The binder covers a mostly helical surface of the anti-sigma B factor antagonist from Verrucomicrobiota. Leucine, isoleucine and valine side chains make part of this surface hydrophobic, while serines, a threonine and several charged residues offer polar partners. A 66-residue minibinder meets it with the first and third of its three helices. All structures and binding effects described here are predicted by computation, and none comes from experiment.

Target sequence: MHTEATGDTLRVSGITELTAGSARDVKDEIRSRLENHVIHIDFDASALSFLDSSGLGTLISLQKLAAERQGHFRLLAPTPPAMQVLELTRLHRVFEIVP

Starting binder sequence: MTRIEIAFELLIDVARILAKYDGFPAEEVEEIYELAEDGKKYTEEALDEFFDVMMEALEEIEEAKQ

Here is the predicted structure of the unmutated complex.
């Protein structure tokens, strides 16, 4: 997992799976790296191959975290497997997805 | 399991996780899930209704935080 803060935005990348074994640790690390001036979260999902209910819950929690700071949460370039899970659950309607 | 059954299982698990960590009021969503399970009526229409109830509950939490 790699994070880079640019201005008021945190970009998160290099996450291959968000599942019961990883989702909480990923969420906790992202939260620990949100400095006070950072309000936006750009989640680069281009390497994300595995996504379950724990991962979906983490994405929703991150969206709420950014919204509480008056920022956005964007899901960038989700893979076909990740998109299938999002569409299956209707959650593709919830997230701002940038192809 | 069918694709619809998988979707129901994923969403109910999400609701339970959000209830445990984020105060999501899962009771109504659990009730709808149990009706679908008991009746074995895993349909696209039932999934859409389940999703809509879940989203309404999420919006109610955000409204209550004002």
């Amino acid at each position: 997992m790699h994070t880079e803060a640019t201005g008021d935005t945190l970009r998160v990348s290099g996450i291959t799976e968000l599942t019961a074994g990883s989702a909480r640790d990923v969420k906790d690390e992202i939260r620990s790296r949100l400095e006070n001036h950072v309000i936006h979260i750009d989640f680069d999902a281009s390497a994300l191959s595995f996504l379950d209910s724990s991962g979906l819950g983490t994405l929703i929690s991150l969206q709420k975290l950014a919204a509480e700071r008056q920022g956005h949460f964007r899901l960038l370039a989700p893979t076909p497997p990740a998109m299938q899970v999002l569409e299956l659950t209707r959650l593709h309607r919830v997230f701002e997805i940038v192809p | 399991m069918t694709r619809i059954e998988i979707a129901f299982e994923l969403l109910i698990d999400v609701a339970r996780i959000l209830a445990k960590y984020d105060g999501f009021p899962a009771e109504e969503v659990e009730e709808i899930y149990e009706l679908a399970e008991d009746g074995k009526k895993y349909t696209e229409e039932a999934l859409d209704e389940f999703f809509d109830v879940m989203m309404e509950a999420l919006e109610e939490i955000e409204e209550a935080k004002q």

Each design mutates the binder and is compared with the parent sequence, meaning the best one so far.

The first design has valine in place of Gly39, in the second helix, and phenylalanine in place of Lys40, in the following loop. Neither original residue keeps contact with the target. The calculation strongly disfavors the pair and finds no reliable bound arrangement. The mutations may disturb the turn between helices, although their effects cannot be separated.

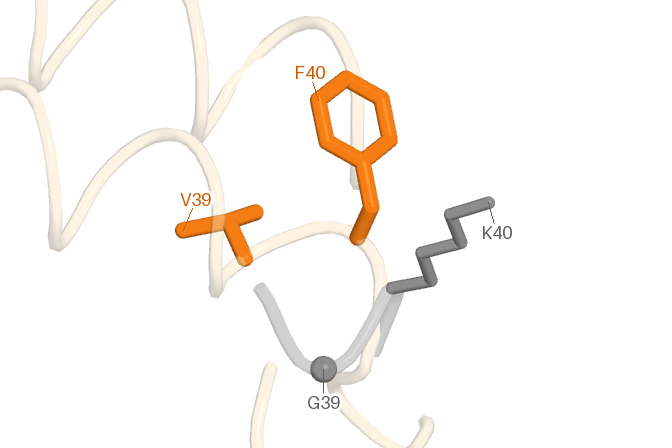
Binder Val39 and Phe40 are overlaid on the parent's pose, with old side chains gray, new ones orange, and no target residue (blue in close-ups) near enough to draw. Here and below, any dashes link polar atoms that lie close in one sampled model; the text follows the consensus of the predictions, so the two can differ.

Glycine in place of Glu44 alters a third-helix residue that forms a salt bridge with target Arg90. Computed binding goes down. Gly44 hardly reaches the arginine, and binder Tyr21 loses its contact with target Arg24. The missing charge pair is a likely cause, perhaps compounded by glycine's low helix propensity.

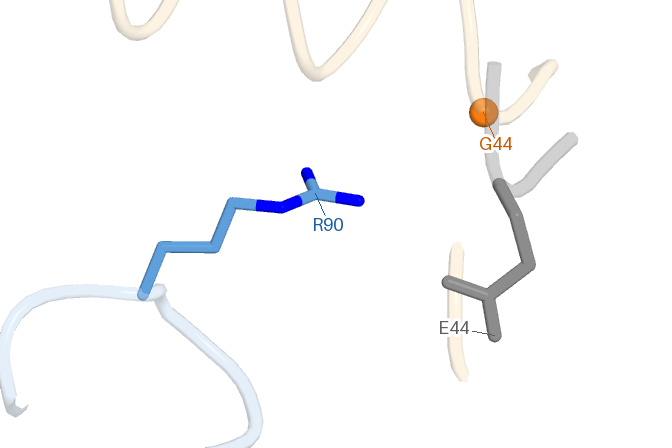
Glycine in place of Glu44 is shown with target Arg90.

In the first helix, serine in place of Ala7 is combined with asparagine in place of Tyr21. The alanine rests against target Leu88, and the tyrosine against target Arg24. This design is heavily disfavored, with no dependable placement on the target. Both mutations reduce nonpolar surface at a contact, and either could be responsible.

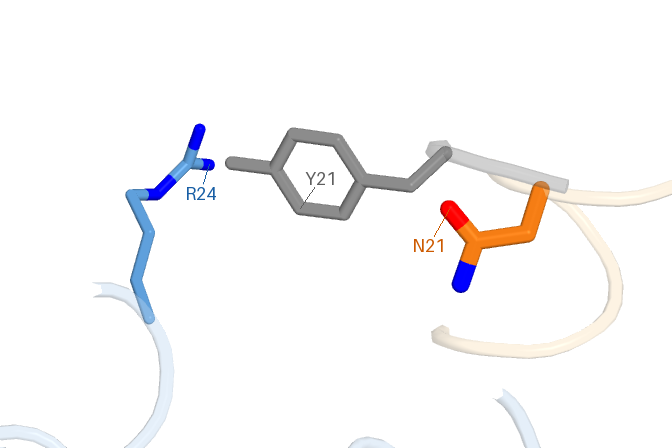
Asparagine in place of Tyr21 is overlaid on the parent's pose near target Arg24.

Tyrosine in place of Asp48 changes the third helix's other salt-bridge partner for target Arg90. Computed binding falls sharply. No convincing complex emerges, so the reason is uncertain, but a bulky ring may fit poorly where a short polar group meets the arginine.

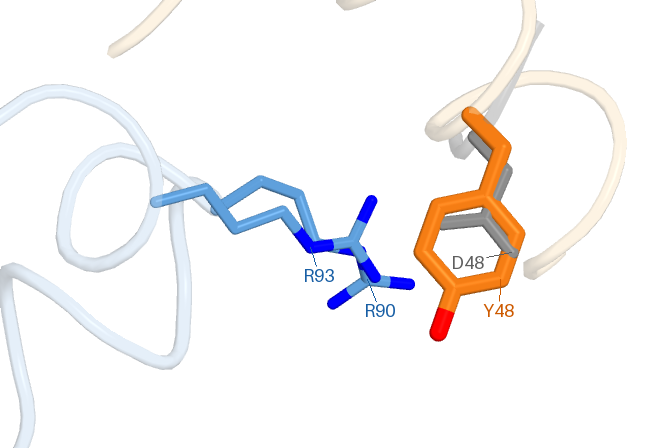
Tyrosine in place of Asp48 is overlaid on the parent's pose beside target Arg90 and Arg93.

Near the start of the first helix, isoleucine in place of Arg3 changes a side chain that lies against target Leu88. The calculation disfavors it. Ile3 still meets the leucine, and binder Phe51 gains a contact with target Arg93, so the contacts do not explain the decline.

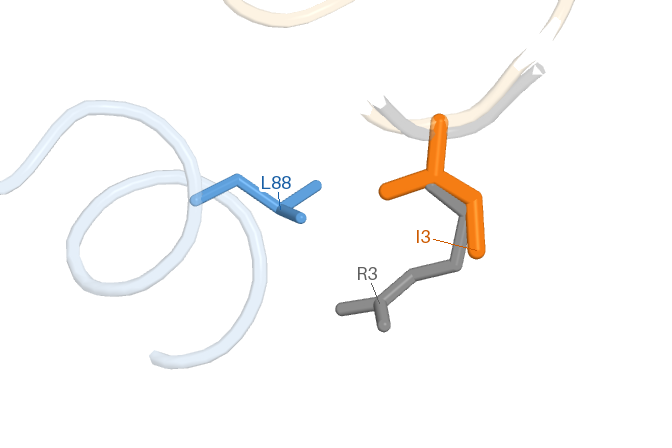
Isoleucine in place of Arg3 is shown with target Leu88.

The next design puts tyrosine in place of Met55, a third-helix residue touching target Val94. Computed binding drops steeply, and the binder cannot be positioned reliably. Flexible methionine can plausibly adapt to this hydrophobic patch in a way that a rigid ring tipped with a hydroxyl cannot.

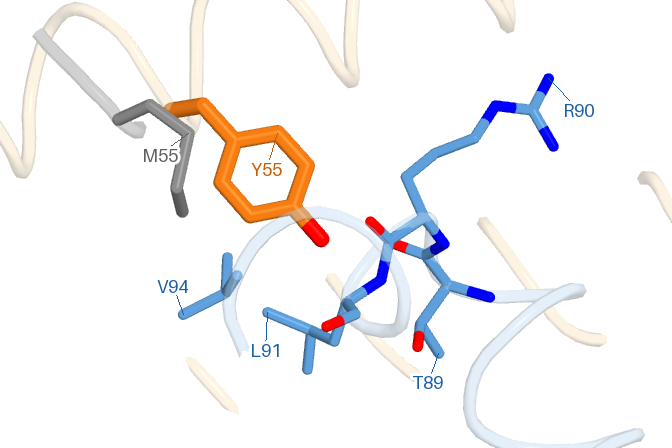
Tyrosine in place of Met55 is overlaid on the parent's pose among target Thr89, Arg90, Leu91 and Val94.

Aspartate in place of Tyr21 exchanges the ring lying against target Arg24 for a short acidic group. The mutation is favored by the calculation, and this design becomes the parent sequence. Asp21 holds no consistent target contact in this model, so direct contacts do not account for the gain, though attraction to the nearby positive arginine might.

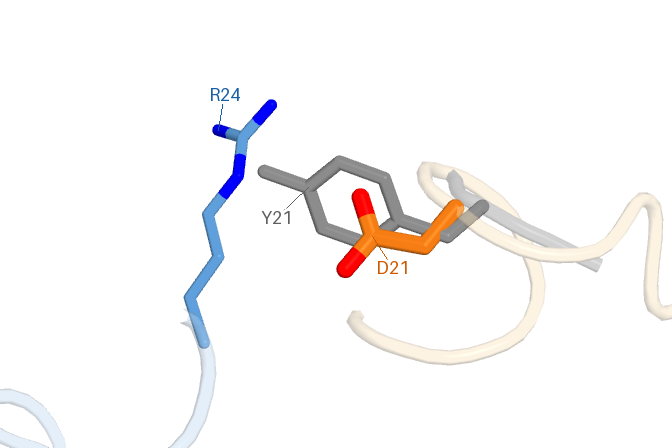
Aspartate in place of Tyr21 is shown with target Arg24.

With Asp21 retained, glycine in place of Ala7 is paired with valine in place of Ala36. Ala7 contacts target Leu88, whereas Ala36, in the second helix, has no lasting target contact. Computed binding goes up, and both mutations join the parent sequence. Gly7 only grazes target Leu88 and Thr89, and Val36 stays out of the interface. Binder Ile6 loses its packing against target Leu88, but binder Asp48 gains a salt bridge to target Arg93 and binder Met55 reaches target Leu91. The helices may settle in a way that benefits the third, although neither mutation can be credited alone.

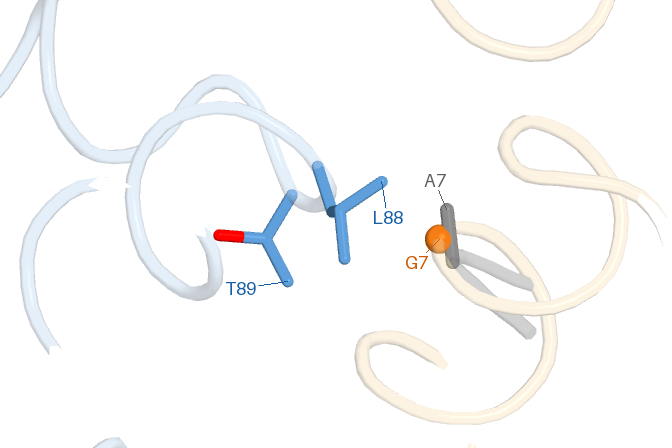
Glycine in place of Ala7 is shown with target Leu88 and Thr89.

Glutamate in place of Asp13 lengthens a first-helix side chain that just brushes target Ser53. The calculation strongly disfavors the change and yields no trustworthy complex. Since the charge is unchanged, the extra length may be difficult to accommodate beside the target.

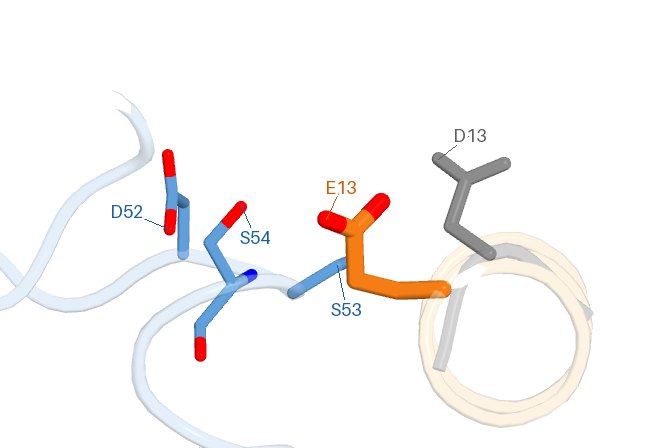
Glutamate in place of Asp13 is overlaid on the parent's pose near target Asp52, Ser53 and Ser54.

Another first-helix design has proline in place of Arg3, which contacts target Leu88, and valine in place of Ala19, which has no regular target partner. Computed binding goes down markedly. Pro3 scarcely meets the leucine, and Val19 finds no partner. Binder Asp22 gains a salt bridge to target Lys64, but binder Leu11 and Met55 lose contact with target Thr89 and Leu91, respectively. The lost packing probably outweighs the new charge pair, whichever mutation causes it.

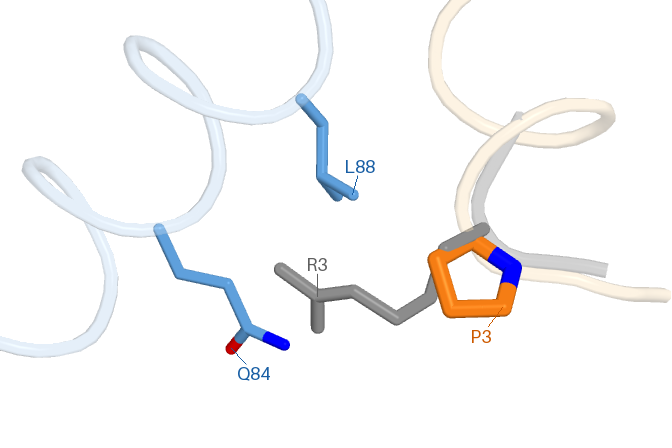
Proline in place of Arg3 is shown with target Gln84 and Leu88.

Arginine in place of Ile6 comes together with valine in place of Gly39. In the parent sequence, Ile6 only skims target Leu88 and Gly39 lies outside the interface. The pair is strongly disfavored by the calculation. The contacts are essentially unchanged and offer no explanation. Val39 also occurs in the first design, which suggests a cost to the binder's fold without isolating one.

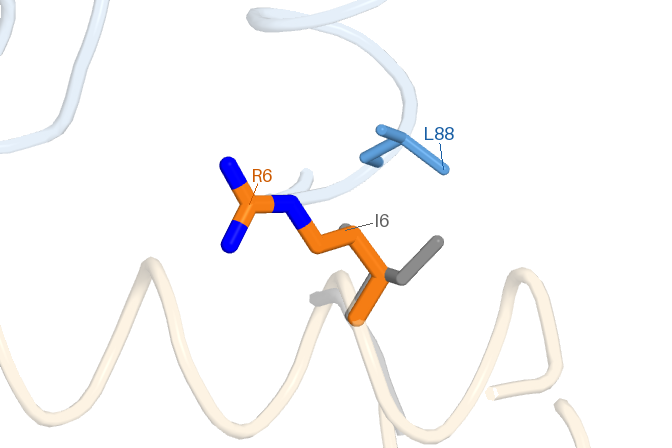
Arginine in place of Ile6 is shown with target Leu88.

Asparagine in place of Asp48 neutralizes a residue that now forms salt bridges with target Arg90 and Arg93. Computed binding stays about the same, and the parent sequence is kept. Asn48 makes a hydrogen bond to target Arg90. Taken with the tyrosine result, this suggests that compact size and polarity matter more here than charge.

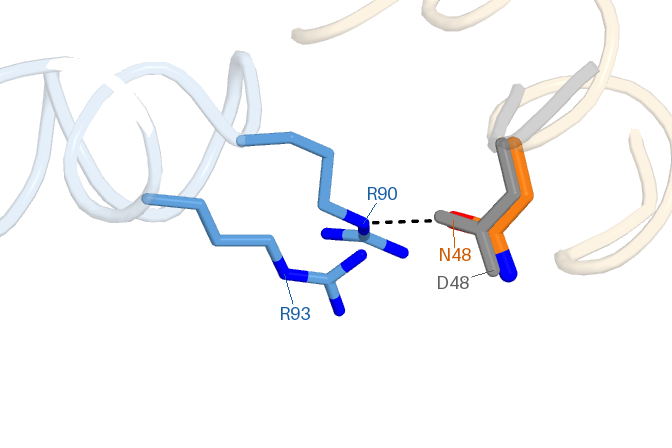
Asparagine in place of Asp48 is shown with target Arg90 and Arg93.

The following design joins glutamate in place of Asp13, which lightly touches target Ser53, with phenylalanine in place of Lys40, a loop residue off the interface. Computed binding falls far, and no credible bound position is found. Glu13 alone behaves similarly and could explain this, leaving the effect of Phe40 unresolved.

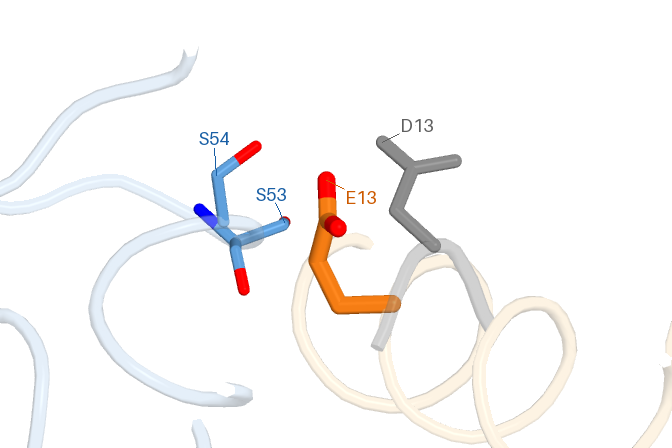
Glutamate in place of Asp13 is overlaid on the parent's pose beside target Ser53 and Ser54.

Valine in place of Ile17 and isoleucine in place of Leu58 alter both contacting helices. Ile17 sits against target Ser53 and Ser54, and Leu58 against target Ile60. The design is disfavored by the calculation. Val17 makes only marginal contact with target Ser53, Ser54 and Gly57, and Ile58 keeps none. Binder Leu11 also parts from target Thr89, and binder Met55 from target Leu91. Shortening one side chain and moving the branch of the other probably costs reach, though their shares are unknown.

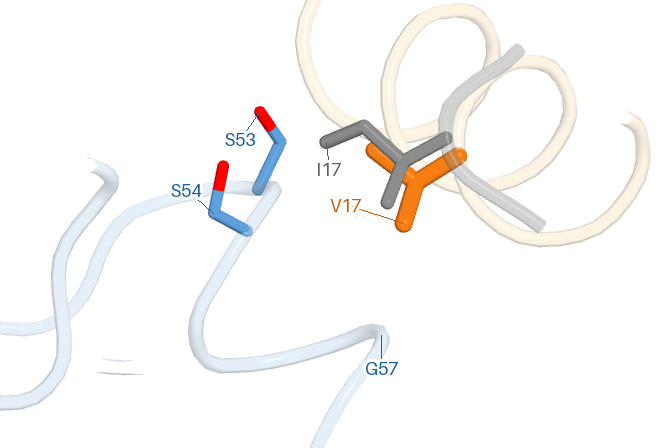
Valine in place of Ile17 is shown with target Ser53, Ser54 and Gly57.

In the third helix, arginine in place of Leu47 accompanies asparagine in place of Asp48. Leu47 lies along target Arg90, and Asp48 pairs with target Arg90 and Arg93. Computed binding drops substantially. Both new residues rest against target Arg90, with hydrogen bonds from Asn48 to that arginine and from Arg47 to the backbone of target Leu88, while binder Met55 loses target Leu91. Because Asn48 alone changes little, Arg47 is the likely cause, plausibly through repulsion between the neighboring arginines.

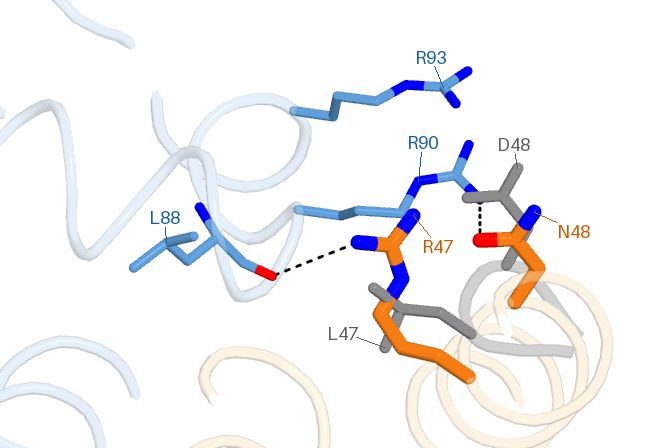
Arginine in place of Leu47 and asparagine in place of Asp48 are shown with target Leu88, Arg90 and Arg93.

Isoleucine in place of Val14 adds a carbon to a first-helix residue nestled against target Ser53 and Leu56. The calculation strongly disfavors it. The binder shifts, Ile14 only brushes target Leu56, Thr89 and Leu91, and binder Met55 loses its contact with target Leu91. The site appears too tight for the larger side chain.

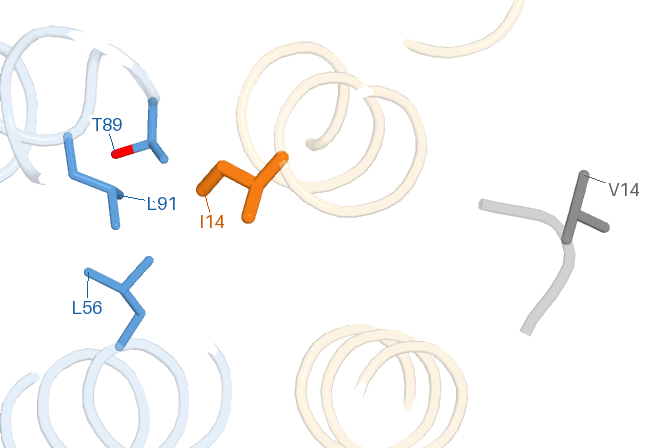
Isoleucine in place of Val14 is shown with target Leu56, Thr89 and Leu91, with the parent overlaid on the new pose.

The best design overall carries glycine in place of Ala7, aspartate in place of Tyr21 and valine in place of Ala36. Its computed binding is far above that of the starting sequence, and its interface is predicted with confidence.

Final binder sequence: MTRIEIGFELLIDVARILAKDDGFPAEEVEEIYELVEDGKKYTEEALDEFFDVMMEALEEIEEAKQ

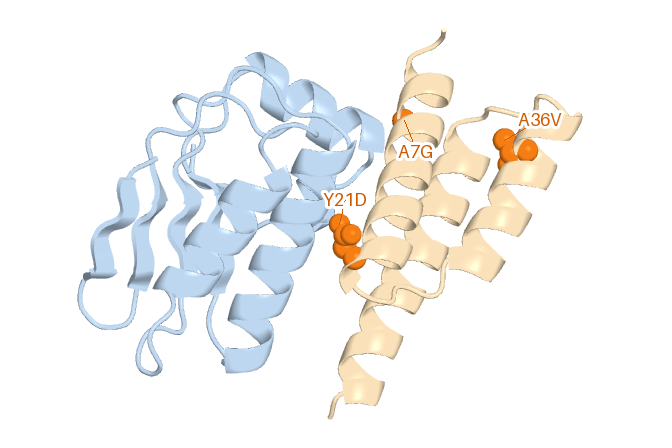
The final complex is shown with the target pale blue, the binder pale orange and the side chains that differ from the start as orange spheres.

The predictions favor a binder with closely fitted nonpolar side chains at the center of the interface. In the final model, binder Leu10, Leu11, Val14, Ile17 and Leu18 cover target Ser53, Ser54, Leu56, Ile60, Thr89 and Leu91. From the third helix, binder Leu47, Phe51, Met55 and Leu58 cover target Arg90, Leu91, Val94 and Ile60. Several of these residues are supported by modelled contacts alone, but single mutations favor valine over isoleucine at position 14 and methionine over tyrosine at 55.

Around this center, the predictions favor acidic or small polar groups facing the target's basic residues. Binder Asp21 pairs with target Arg24 in the final model, and binder Asp22 with target Lys27. Binder position 48 accepts aspartate or asparagine opposite target Arg90, position 44 prefers glutamate to glycine, and position 3 prefers arginine to isoleucine beside target Leu88. The calculations argue against added bulk at binder positions 13, 14, 48 and 55 and against a positive charge at 47. Less certainly, because the evidence comes from paired mutations, they also discourage proline at 3, valine at 39 and reduced reach at 17 and 58.